# Antibody Fv designs against a Streptomyces DUF488 family protein

Target, a DUF488 family protein from Streptomyces (possibly a single domain of it): MNVRVRRVYEPSEPDDGVRVLVDRLWPRGLAKDAARVDEWPKALTPSTELRRWFHADEGSYEEFAERYEAELAGPAAAEALDGVRGLVREGPVTLLTASKTPERSHAAVLAGLLREGKSESRGKGKGKEKGKG

Starting Fv, with heavy (HC) and light (LC) chains each numbered sequentially: VH: EVQLQESGPGLAKPSQTLSLTCSVTGSSRRINFWNWIRKFPGNKLEYMGYIGTLSSTGYNPSLKSQISITRDTSKNHYYLQLNSVTTEDTATYYCARLDLDRWYFDVWGTGTTVTVSS VL: DIVLTQSPASLPVSLGQRATISCRASKSVEYDGIDIIHWYQQKPGQPPKPLIYLASNLASGVPARFSGSGSGTDFTLNIHPVEEEDAATYYCQHDDAYIYTFGGGTKLEIK

Backbone model:
Amino acid sequence: MNVRVRRVYEPSEPDDGVRVLVDRLWPRGLAKDAARVDEWPKALTPSTELRRWFHADEGSYEEFAERYEAELAGPAAAEALDGVRGLVREGPVTLLTASKTPERSHAAVLAGLLREGKSESRGKGKGKEKGKG
Amino acid sequence: EVQLQESGPGLAKPSQTLSLTCSVTGSSRRINFWNWIRKFPGNKLEYMGYIGTLSSTGYNPSLKSQISITRDTSKNHYYLQLNSVTTEDTATYYCARLDLDRWYFDVWGTGTTVTVSS
Amino acid sequence: DIVLTQSPASLPVSLGQRATISCRASKSVEYDGIDIIHWYQQKPGQPPKPLIYLASNLASGVPARFSGSGSGTDFTLNIHPVEEEDAATYYCQHDDAYIYTFGGGTKLEIK
Repeated sequence: MNVRVRRVYEPSEPDDGVRVLVDRLWPRGLAKDAARVDEWPKALTPSTELRRWFHADEGSYEEFAERYEAELAGPAAAEALDGVRGLVREGPVTLLTASKTPERSHAAVLAGLLREGKSESRGKGKGKEKGKG
Repeated sequence: EVQLQESGPGLAKPSQTLSLTCSVTGSSRRINFWNWIRKFPGNKLEYMGYIGTLSSTGYNPSLKSQISITRDTSKNHYYLQLNSVTTEDTATYYCARLDLDRWYFDVWGTGTTVTVSS
Repeated sequence: DIVLTQSPASLPVSLGQRATISCRASKSVEYDGIDIIHWYQQKPGQPPKPLIYLASNLASGVPARFSGSGSGTDFTLNIHPVEEEDAATYYCQHDDAYIYTFGGGTKLEIK
């Protein structure tokens, strides 16, 4: 079972599985038919305000990740997140982003959540919530 | 080349479920987002929601408790259901395609008018 | 949520003159240096037709007498010279990844 992150401009690979674009807007200069994007869950993208905060203040990636995870707990994002979790249960998923540093992007935060989500959500009531902050 | 056509009941009664169909012909793109937008008397437009390639959906939060968008890919049909309608849901309903590169609605259906009244 | 306020609601104009329609956003519509504001024209009995995308770019088949400008929160649609077929309602629109928002519309009338 594999969730990985790749830059959307890189050629697709056969073992990518379901290819999920996680940018708010379609990447500039990307040919629609050549890109092989299978899903585009726009509700999973960071808010414009969060992006501006991060870019303007040079806040740490770790602070960004915490705030982004809080946004993903919201009702609109939670439904989309559960949908992608369903895809992950069925096979490989590759998250795609135009970010030049995908490994330290919102896509990497999301990949981490999807890997952990295999044990079901915290709704099982195993004590206090984990890793929030 | 791409054409969209809405169809619906024309009339509905309060508290019923409104069911509309968007029929798509001529589509050549693999990735499509099919959207529903409505225009009220008085000419205000309201975005309702979309359905995408793997049947993923996104809805206007103001409608989330009422709305459902589904598809039949074999017929290239896209369906809007709106539960528990009131007279405030009287509108002309459009389906529209999102232009992926430029992020606006590039193709619209001709619209179907629904009046909700007792 | 972003609210788009158009002015004026009704705009009477003489043939050959300039029509200027305003769209003001409650928050910046900028994303990565791009102002995400679009303009549509809608004539009675017809669906909306795209005119301008991303603030200032003409959509396919739109005459050069239409132009868009502005940035951040304040945008305008200009029509010069106004022709008879331009009588319509004009809408601005913004795309937030979760919600698409339309302005209230401006009805252009030929005097």

All structures and binding outcomes described here were computed, not measured.

## LC aspartate 96 to glycine

LC aspartate 96 to glycine was, in a word, neutral for predicted binding. Asp96, in CDR-L3, had formed a salt bridge with target Arg24, which glycine only grazed. HC Leu54 also lost its backbone hydrogen bond to target Glu39. The salt bridge appeared dispensable, and the starting design remained the incumbent.

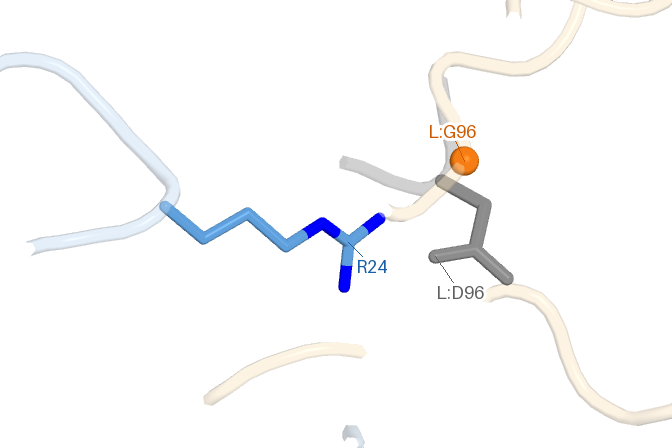
LC aspartate 96 to glycine beside target Arg24, with the old side chain gray, the new one orange and target residues blue. Dashes in these pictures mark polar contacts in a single prediction; the text goes by what most predictions agree on, which may be fewer bonds.

## LC tyrosine 31 to proline

Relative to the incumbent, LC tyrosine 31 to proline made the predicted interaction far weaker. The CDR-L1 tyrosine had rested against target Arg24, Leu25 and Arg51, whereas the variant could not be placed reliably. Proline removes the aromatic surface and restricts the backbone, and either effect may have contributed. Tyr31 was retained.

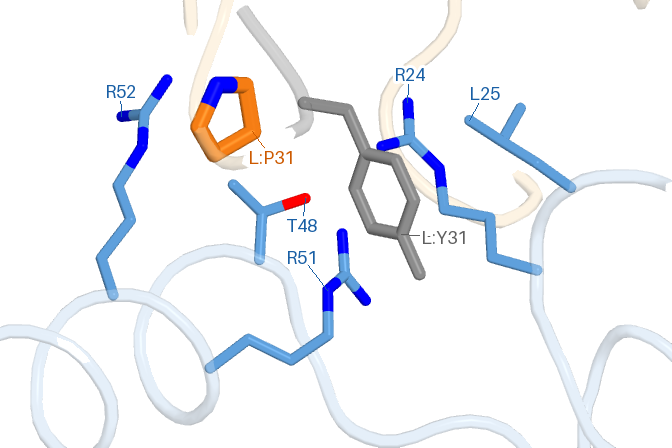
LC tyrosine 31 to proline, with target Arg24, Leu25, Thr48, Arg51 and Arg52.

## HC leucine 54 to phenylalanine, LC serine 28 to arginine and LC aspartate 95 to glycine

The design combining HC leucine 54 to phenylalanine, LC serine 28 to arginine and LC aspartate 95 to glycine lost to the incumbent on predicted affinity. HC Leu54 had contacted target Asp38 and Glu39, LC Ser28 had hydrogen-bonded to target Arg52, and LC Asp95 had made a backbone hydrogen bond with target Arg24. The new binding mode was uncertain. Repulsion between LC Arg28 and target Arg52 was plausible, but no substitution could be singled out, and none was kept.

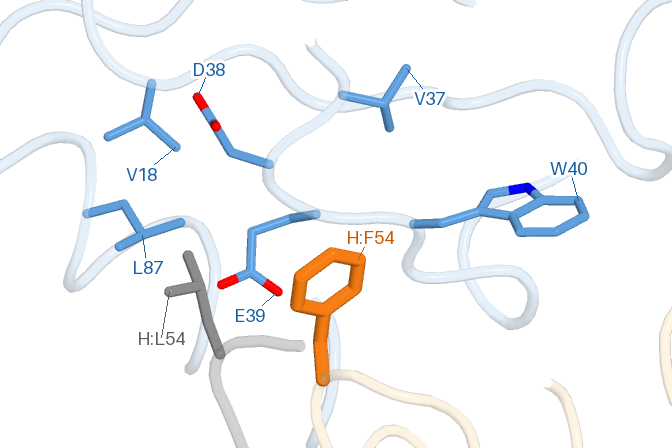
HC leucine 54 to phenylalanine, with target Val18, Val37, Asp38, Glu39, Trp40 and Leu87.

## HC leucine 98 to glutamate

HC leucine 98 to glutamate was harmful to predicted binding. This CDR-H3 leucine had only skimmed target Trp40 and Lys42, and the variant gave no dependable complex. Despite the nearby lysine, a carboxylate may have been costly to bury or may have unsettled the loop. Leu98 stayed.

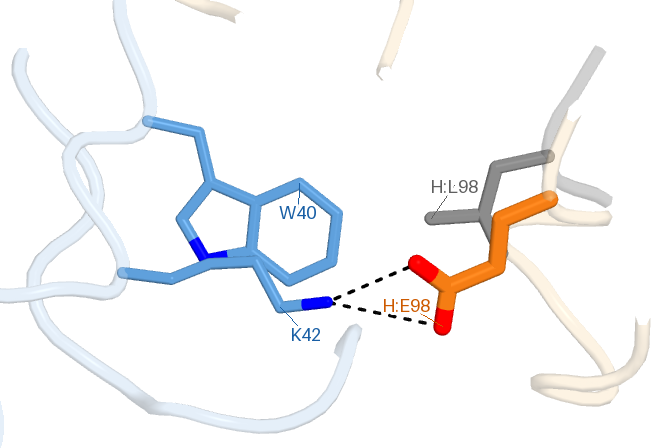
HC leucine 98 to glutamate, with target Trp40 and Lys42.

## HC leucine 100 to methionine and LC isoleucine 34 to proline

Adopting HC leucine 100 to methionine with LC isoleucine 34 to proline was predicted to cause a large loss of binding. HC Leu100 had nestled against target Trp26, Lys32 and Trp40, and LC Ile34 against target Arg28. No trustworthy arrangement emerged for the variant. A poorer methionine fit and a distorted CDR-L1 were both possible explanations, and the pair was discarded.

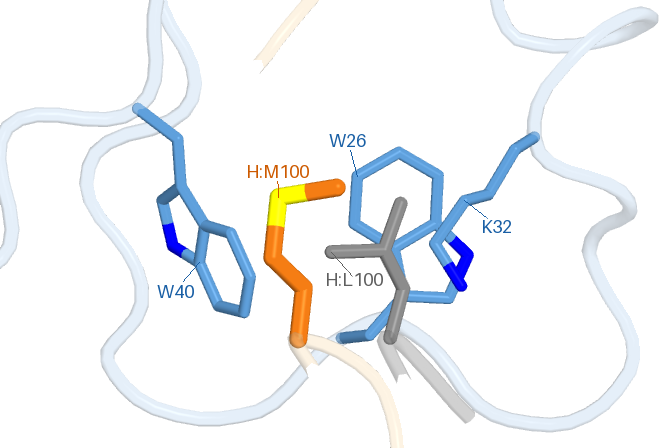
HC leucine 100 to methionine, with target Trp26, Lys32 and Trp40.

## HC serine 56 to threonine

The HC serine 56 to threonine variant was expected to bind more strongly. In CDR-H2, threonine preserved the serine's hydrogen bond to target Glu39 and added close packing against that residue, although HC Trp103 lost contact with target Arg28. The extra methyl group probably improved the fit without sacrificing the hydroxyl. This design became the incumbent.

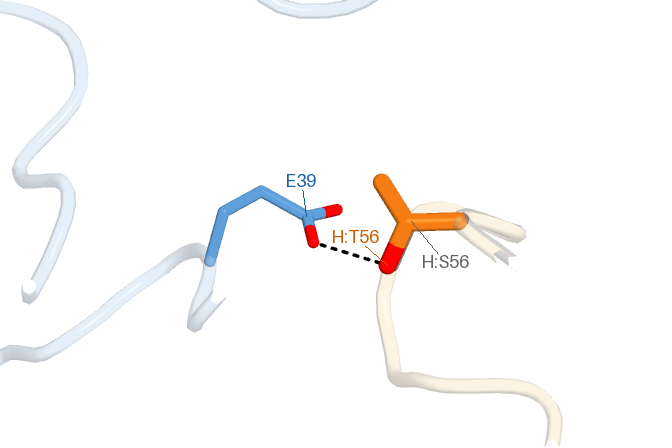
HC serine 56 to threonine, with target Glu39.

## HC leucine 54 to valine

The predicted effect of HC leucine 54 to valine could be summed up as worse. Valine lay against target Asp38 and Glu39 but lacked the backbone hydrogen bond that leucine had made with Glu39. A new contact between LC Ala97 and target Lys42 did not compensate. The shorter, β-branched side chain may have shifted CDR-H2, and it was not adopted.

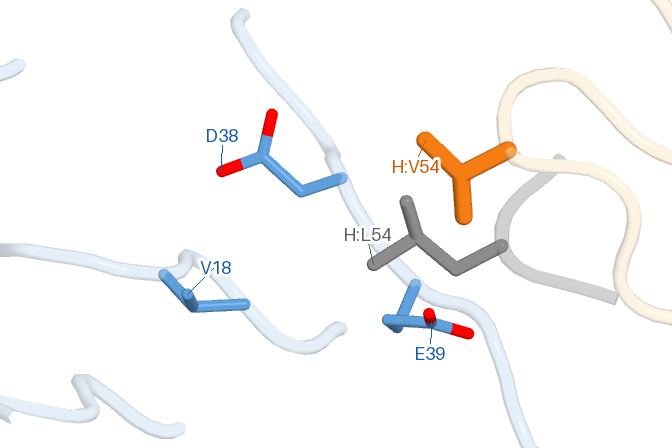
HC leucine 54 to valine, with target Val18, Asp38 and Glu39.

## HC tryptophan 103 to tyrosine

Compared with the incumbent, HC tryptophan 103 to tyrosine strengthened the predicted interaction. Both rings sat against target Leu25, and the new contacts arose elsewhere: HC Phe33 reached target Lys42, HC Leu54 reached target Leu87, and HC Thr53 gained a backbone hydrogen bond with target Glu39. The smaller CDR-H3 ring may have let the heavy chain settle closer. Tyr103 was carried forward.

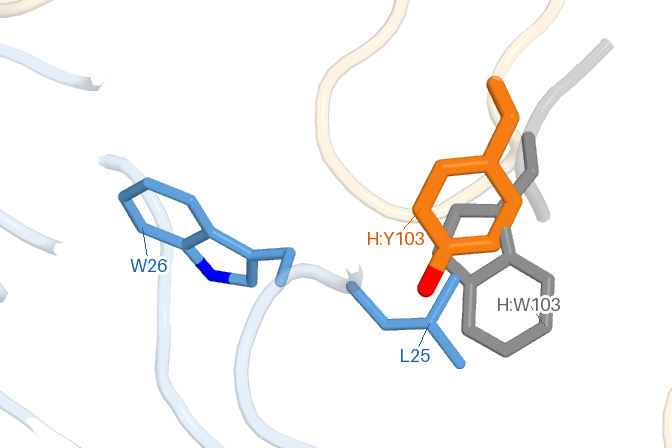
HC tryptophan 103 to tyrosine, with target Leu25 and Trp26.

## HC glycine 58 to leucine and LC isoleucine 37 to leucine

The design with HC glycine 58 to leucine and LC isoleucine 37 to leucine roughly tied the incumbent on predicted affinity. Neither original residue had engaged the target consistently. HC Leu58 brushed target Ala43, while LC Leu37 still made no lasting contact. Gains elsewhere, including HC Tyr103 against target Trp40, apparently balanced losses such as HC Leu54 against target Leu87. The incumbent stood.

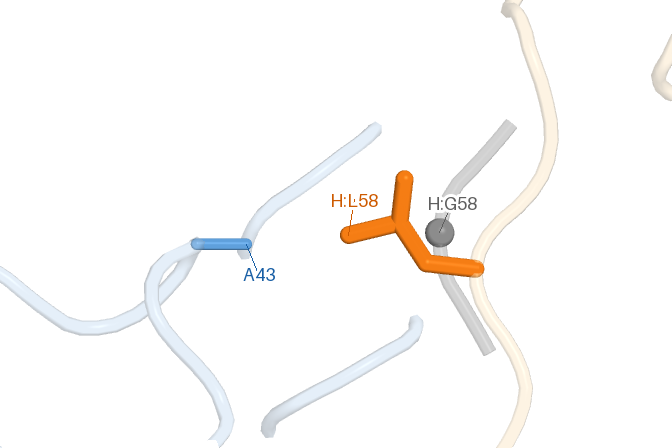
HC glycine 58 to leucine, with target Ala43.

## HC leucine 54 to arginine

For predicted binding, HC leucine 54 to arginine was inconsequential. Arginine maintained the contacts with target Asp38 and Glu39, including the backbone hydrogen bond, and exchanged target Leu87 for Val18. Its long aliphatic stem could presumably stand in for leucine. LC Ala97 gained a contact, while HC Arg29, Ile31 and Phe33 each lost some packing. The incumbent was unchanged.

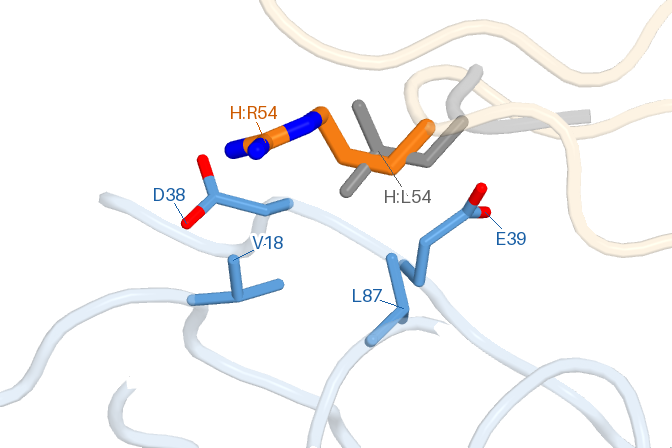
HC leucine 54 to arginine, with target Val18, Asp38, Glu39 and Leu87.

## HC threonine 53 to glutamine

Taking on HC threonine 53 to glutamine produced essentially no change in predicted binding. Threonine's backbone hydrogen bond with target Glu39 gave way to marginal contact with Asp38 and Glu39, and CDR-H1 lost some packing. That bond seemed to contribute little, and the incumbent held.

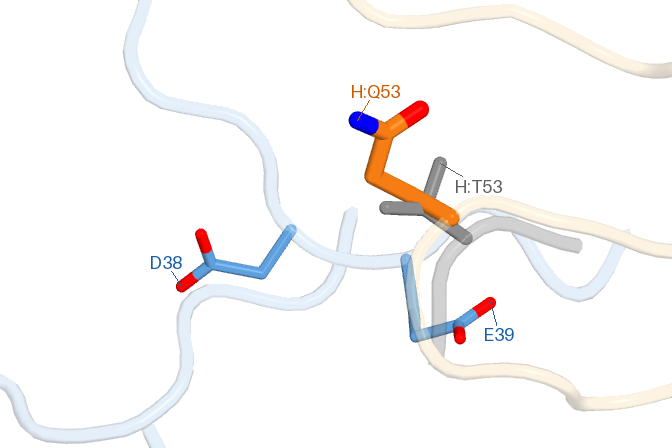
HC threonine 53 to glutamine, with target Asp38 and Glu39.

## HC leucine 54 to arginine and LC isoleucine 36 to leucine

The variant pairing HC leucine 54 to arginine with LC isoleucine 36 to leucine probably bound more strongly, according to the prediction. HC Arg54 kept all of leucine's contacts, including target Leu87, and added Val18. LC Ile36 had lightly touched target Arg24 and Leu25, and Leu36 only grazed Arg24. LC Ala97 gained packing against target Arg24, while LC Asp96 lost a hydrogen bond to target Thr48. Because Arg54 alone had been neutral, the gain pointed to Leu36 or the combination, though the contacts did not show why. Both entered the incumbent.

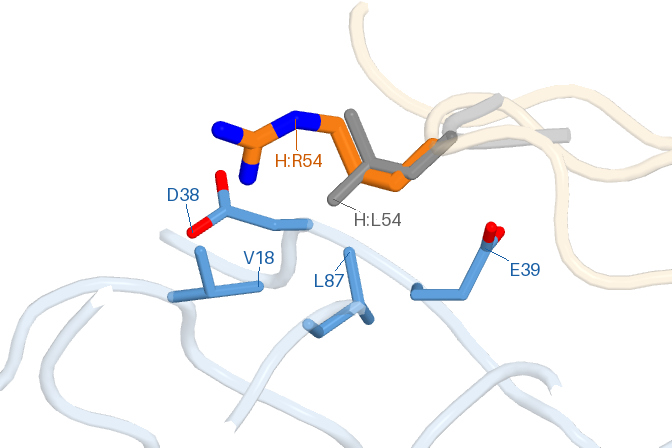
HC leucine 54 to arginine, with target Val18, Asp38, Glu39 and Leu87.

## LC alanine 97 to valine

In short, LC alanine 97 to valine was worse for predicted binding. Alanine had fitted against target Arg24 and Lys42, but valine retained only Arg24. The branched side chain was probably too bulky for this part of CDR-L3, and Ala97 remained.

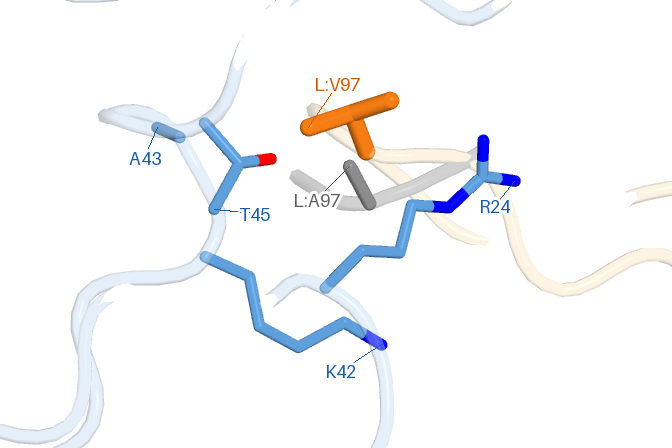
LC alanine 97 to valine, with target Arg24, Lys42, Ala43 and Thr45.

## HC threonine 53 to glutamine, HC glycine 58 to leucine and LC aspartate 96 to glycine

Together, HC threonine 53 to glutamine, HC glycine 58 to leucine and LC aspartate 96 to glycine made the predicted interaction stronger than the incumbent's. HC Gln53 gave up the backbone hydrogen bond with target Glu39, and LC Gly96 the salt bridge with target Arg24. HC Leu58 met target Glu79 and Ala80, where glycine had made no sustained contact. HC Tyr59 gained a backbone hydrogen bond with target Glu79 and HC Thr56 reached target Leu87, while HC Arg30 lost both its salt bridge to target Asp38 and its proximity to the like-charged Arg36.

CDR-H2 thus extended onto a target helix, which may explain the gain. Each substitution had appeared in an earlier neutral design, however, so none could be credited alone. All were kept.

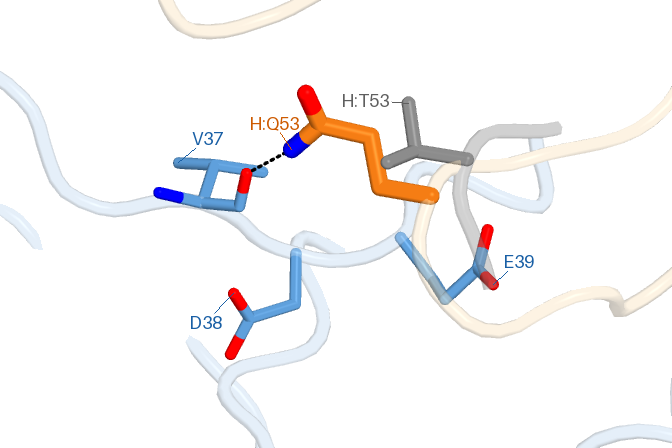
HC threonine 53 to glutamine, with target Val37, Asp38 and Glu39.

## The resulting design and what the target favored

The best design overall carried HC Gln53, Arg54, Thr56, Leu58 and Tyr103 with LC Leu36 and Gly96. Its interface was modelled with confidence, and its predicted binding was far better than that of the starting Fv.

Final sequence: VH: EVQLQESGPGLAKPSQTLSLTCSVTGSSRRINFWNWIRKFPGNKLEYMGYIGQRSTTLYNPSLKSQISITRDTSKNHYYLQLNSVTTEDTATYYCARLDLDRYYFDVWGTGTTVTVSS VL: DIVLTQSPASLPVSLGQRATISCRASKSVEYDGIDLIHWYQQKPGQPPKPLIYLASNLASGVPARFSGSGSGTDFTLNIHPVEEEDAATYYCQHDGAYIYTFGGGTKLEIK

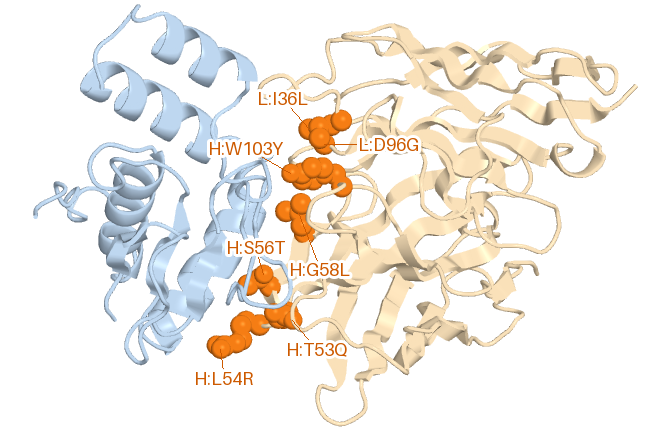
The final complex, with the target pale blue, the binder pale orange and side chains that differ from the start as orange spheres.

In CDR-H2, the predictions favored a longer side chain at HC 54, where arginine ultimately formed a salt bridge with target Asp38, and threonine at HC 56 to hydrogen-bond with target Glu39. Leucine at HC 58 suited the helix at target Glu79 and Ala80, though only in combination. In CDR-H3, HC Leu100 and Tyr103 supplied nonpolar and aromatic surface to target Trp26 and Trp40, with tyrosine preferred over tryptophan.

Acidic residues met the target's basic ones: HC Asp99 and Asp101 paired with Lys32, LC Glu30 with Arg52, LC Asp32 with Arg51, and LC Asp95 with Arg24 and Lys42. None of these was tested singly, and the salt bridge from LC Asp96 appeared expendable. The models also favored an aromatic ring at LC 31, against target Arg24, Leu25 and Arg51, and a small residue at LC 97. They argued against proline at LC 31, glutamate at HC 98, and valine at HC 54 or LC 97.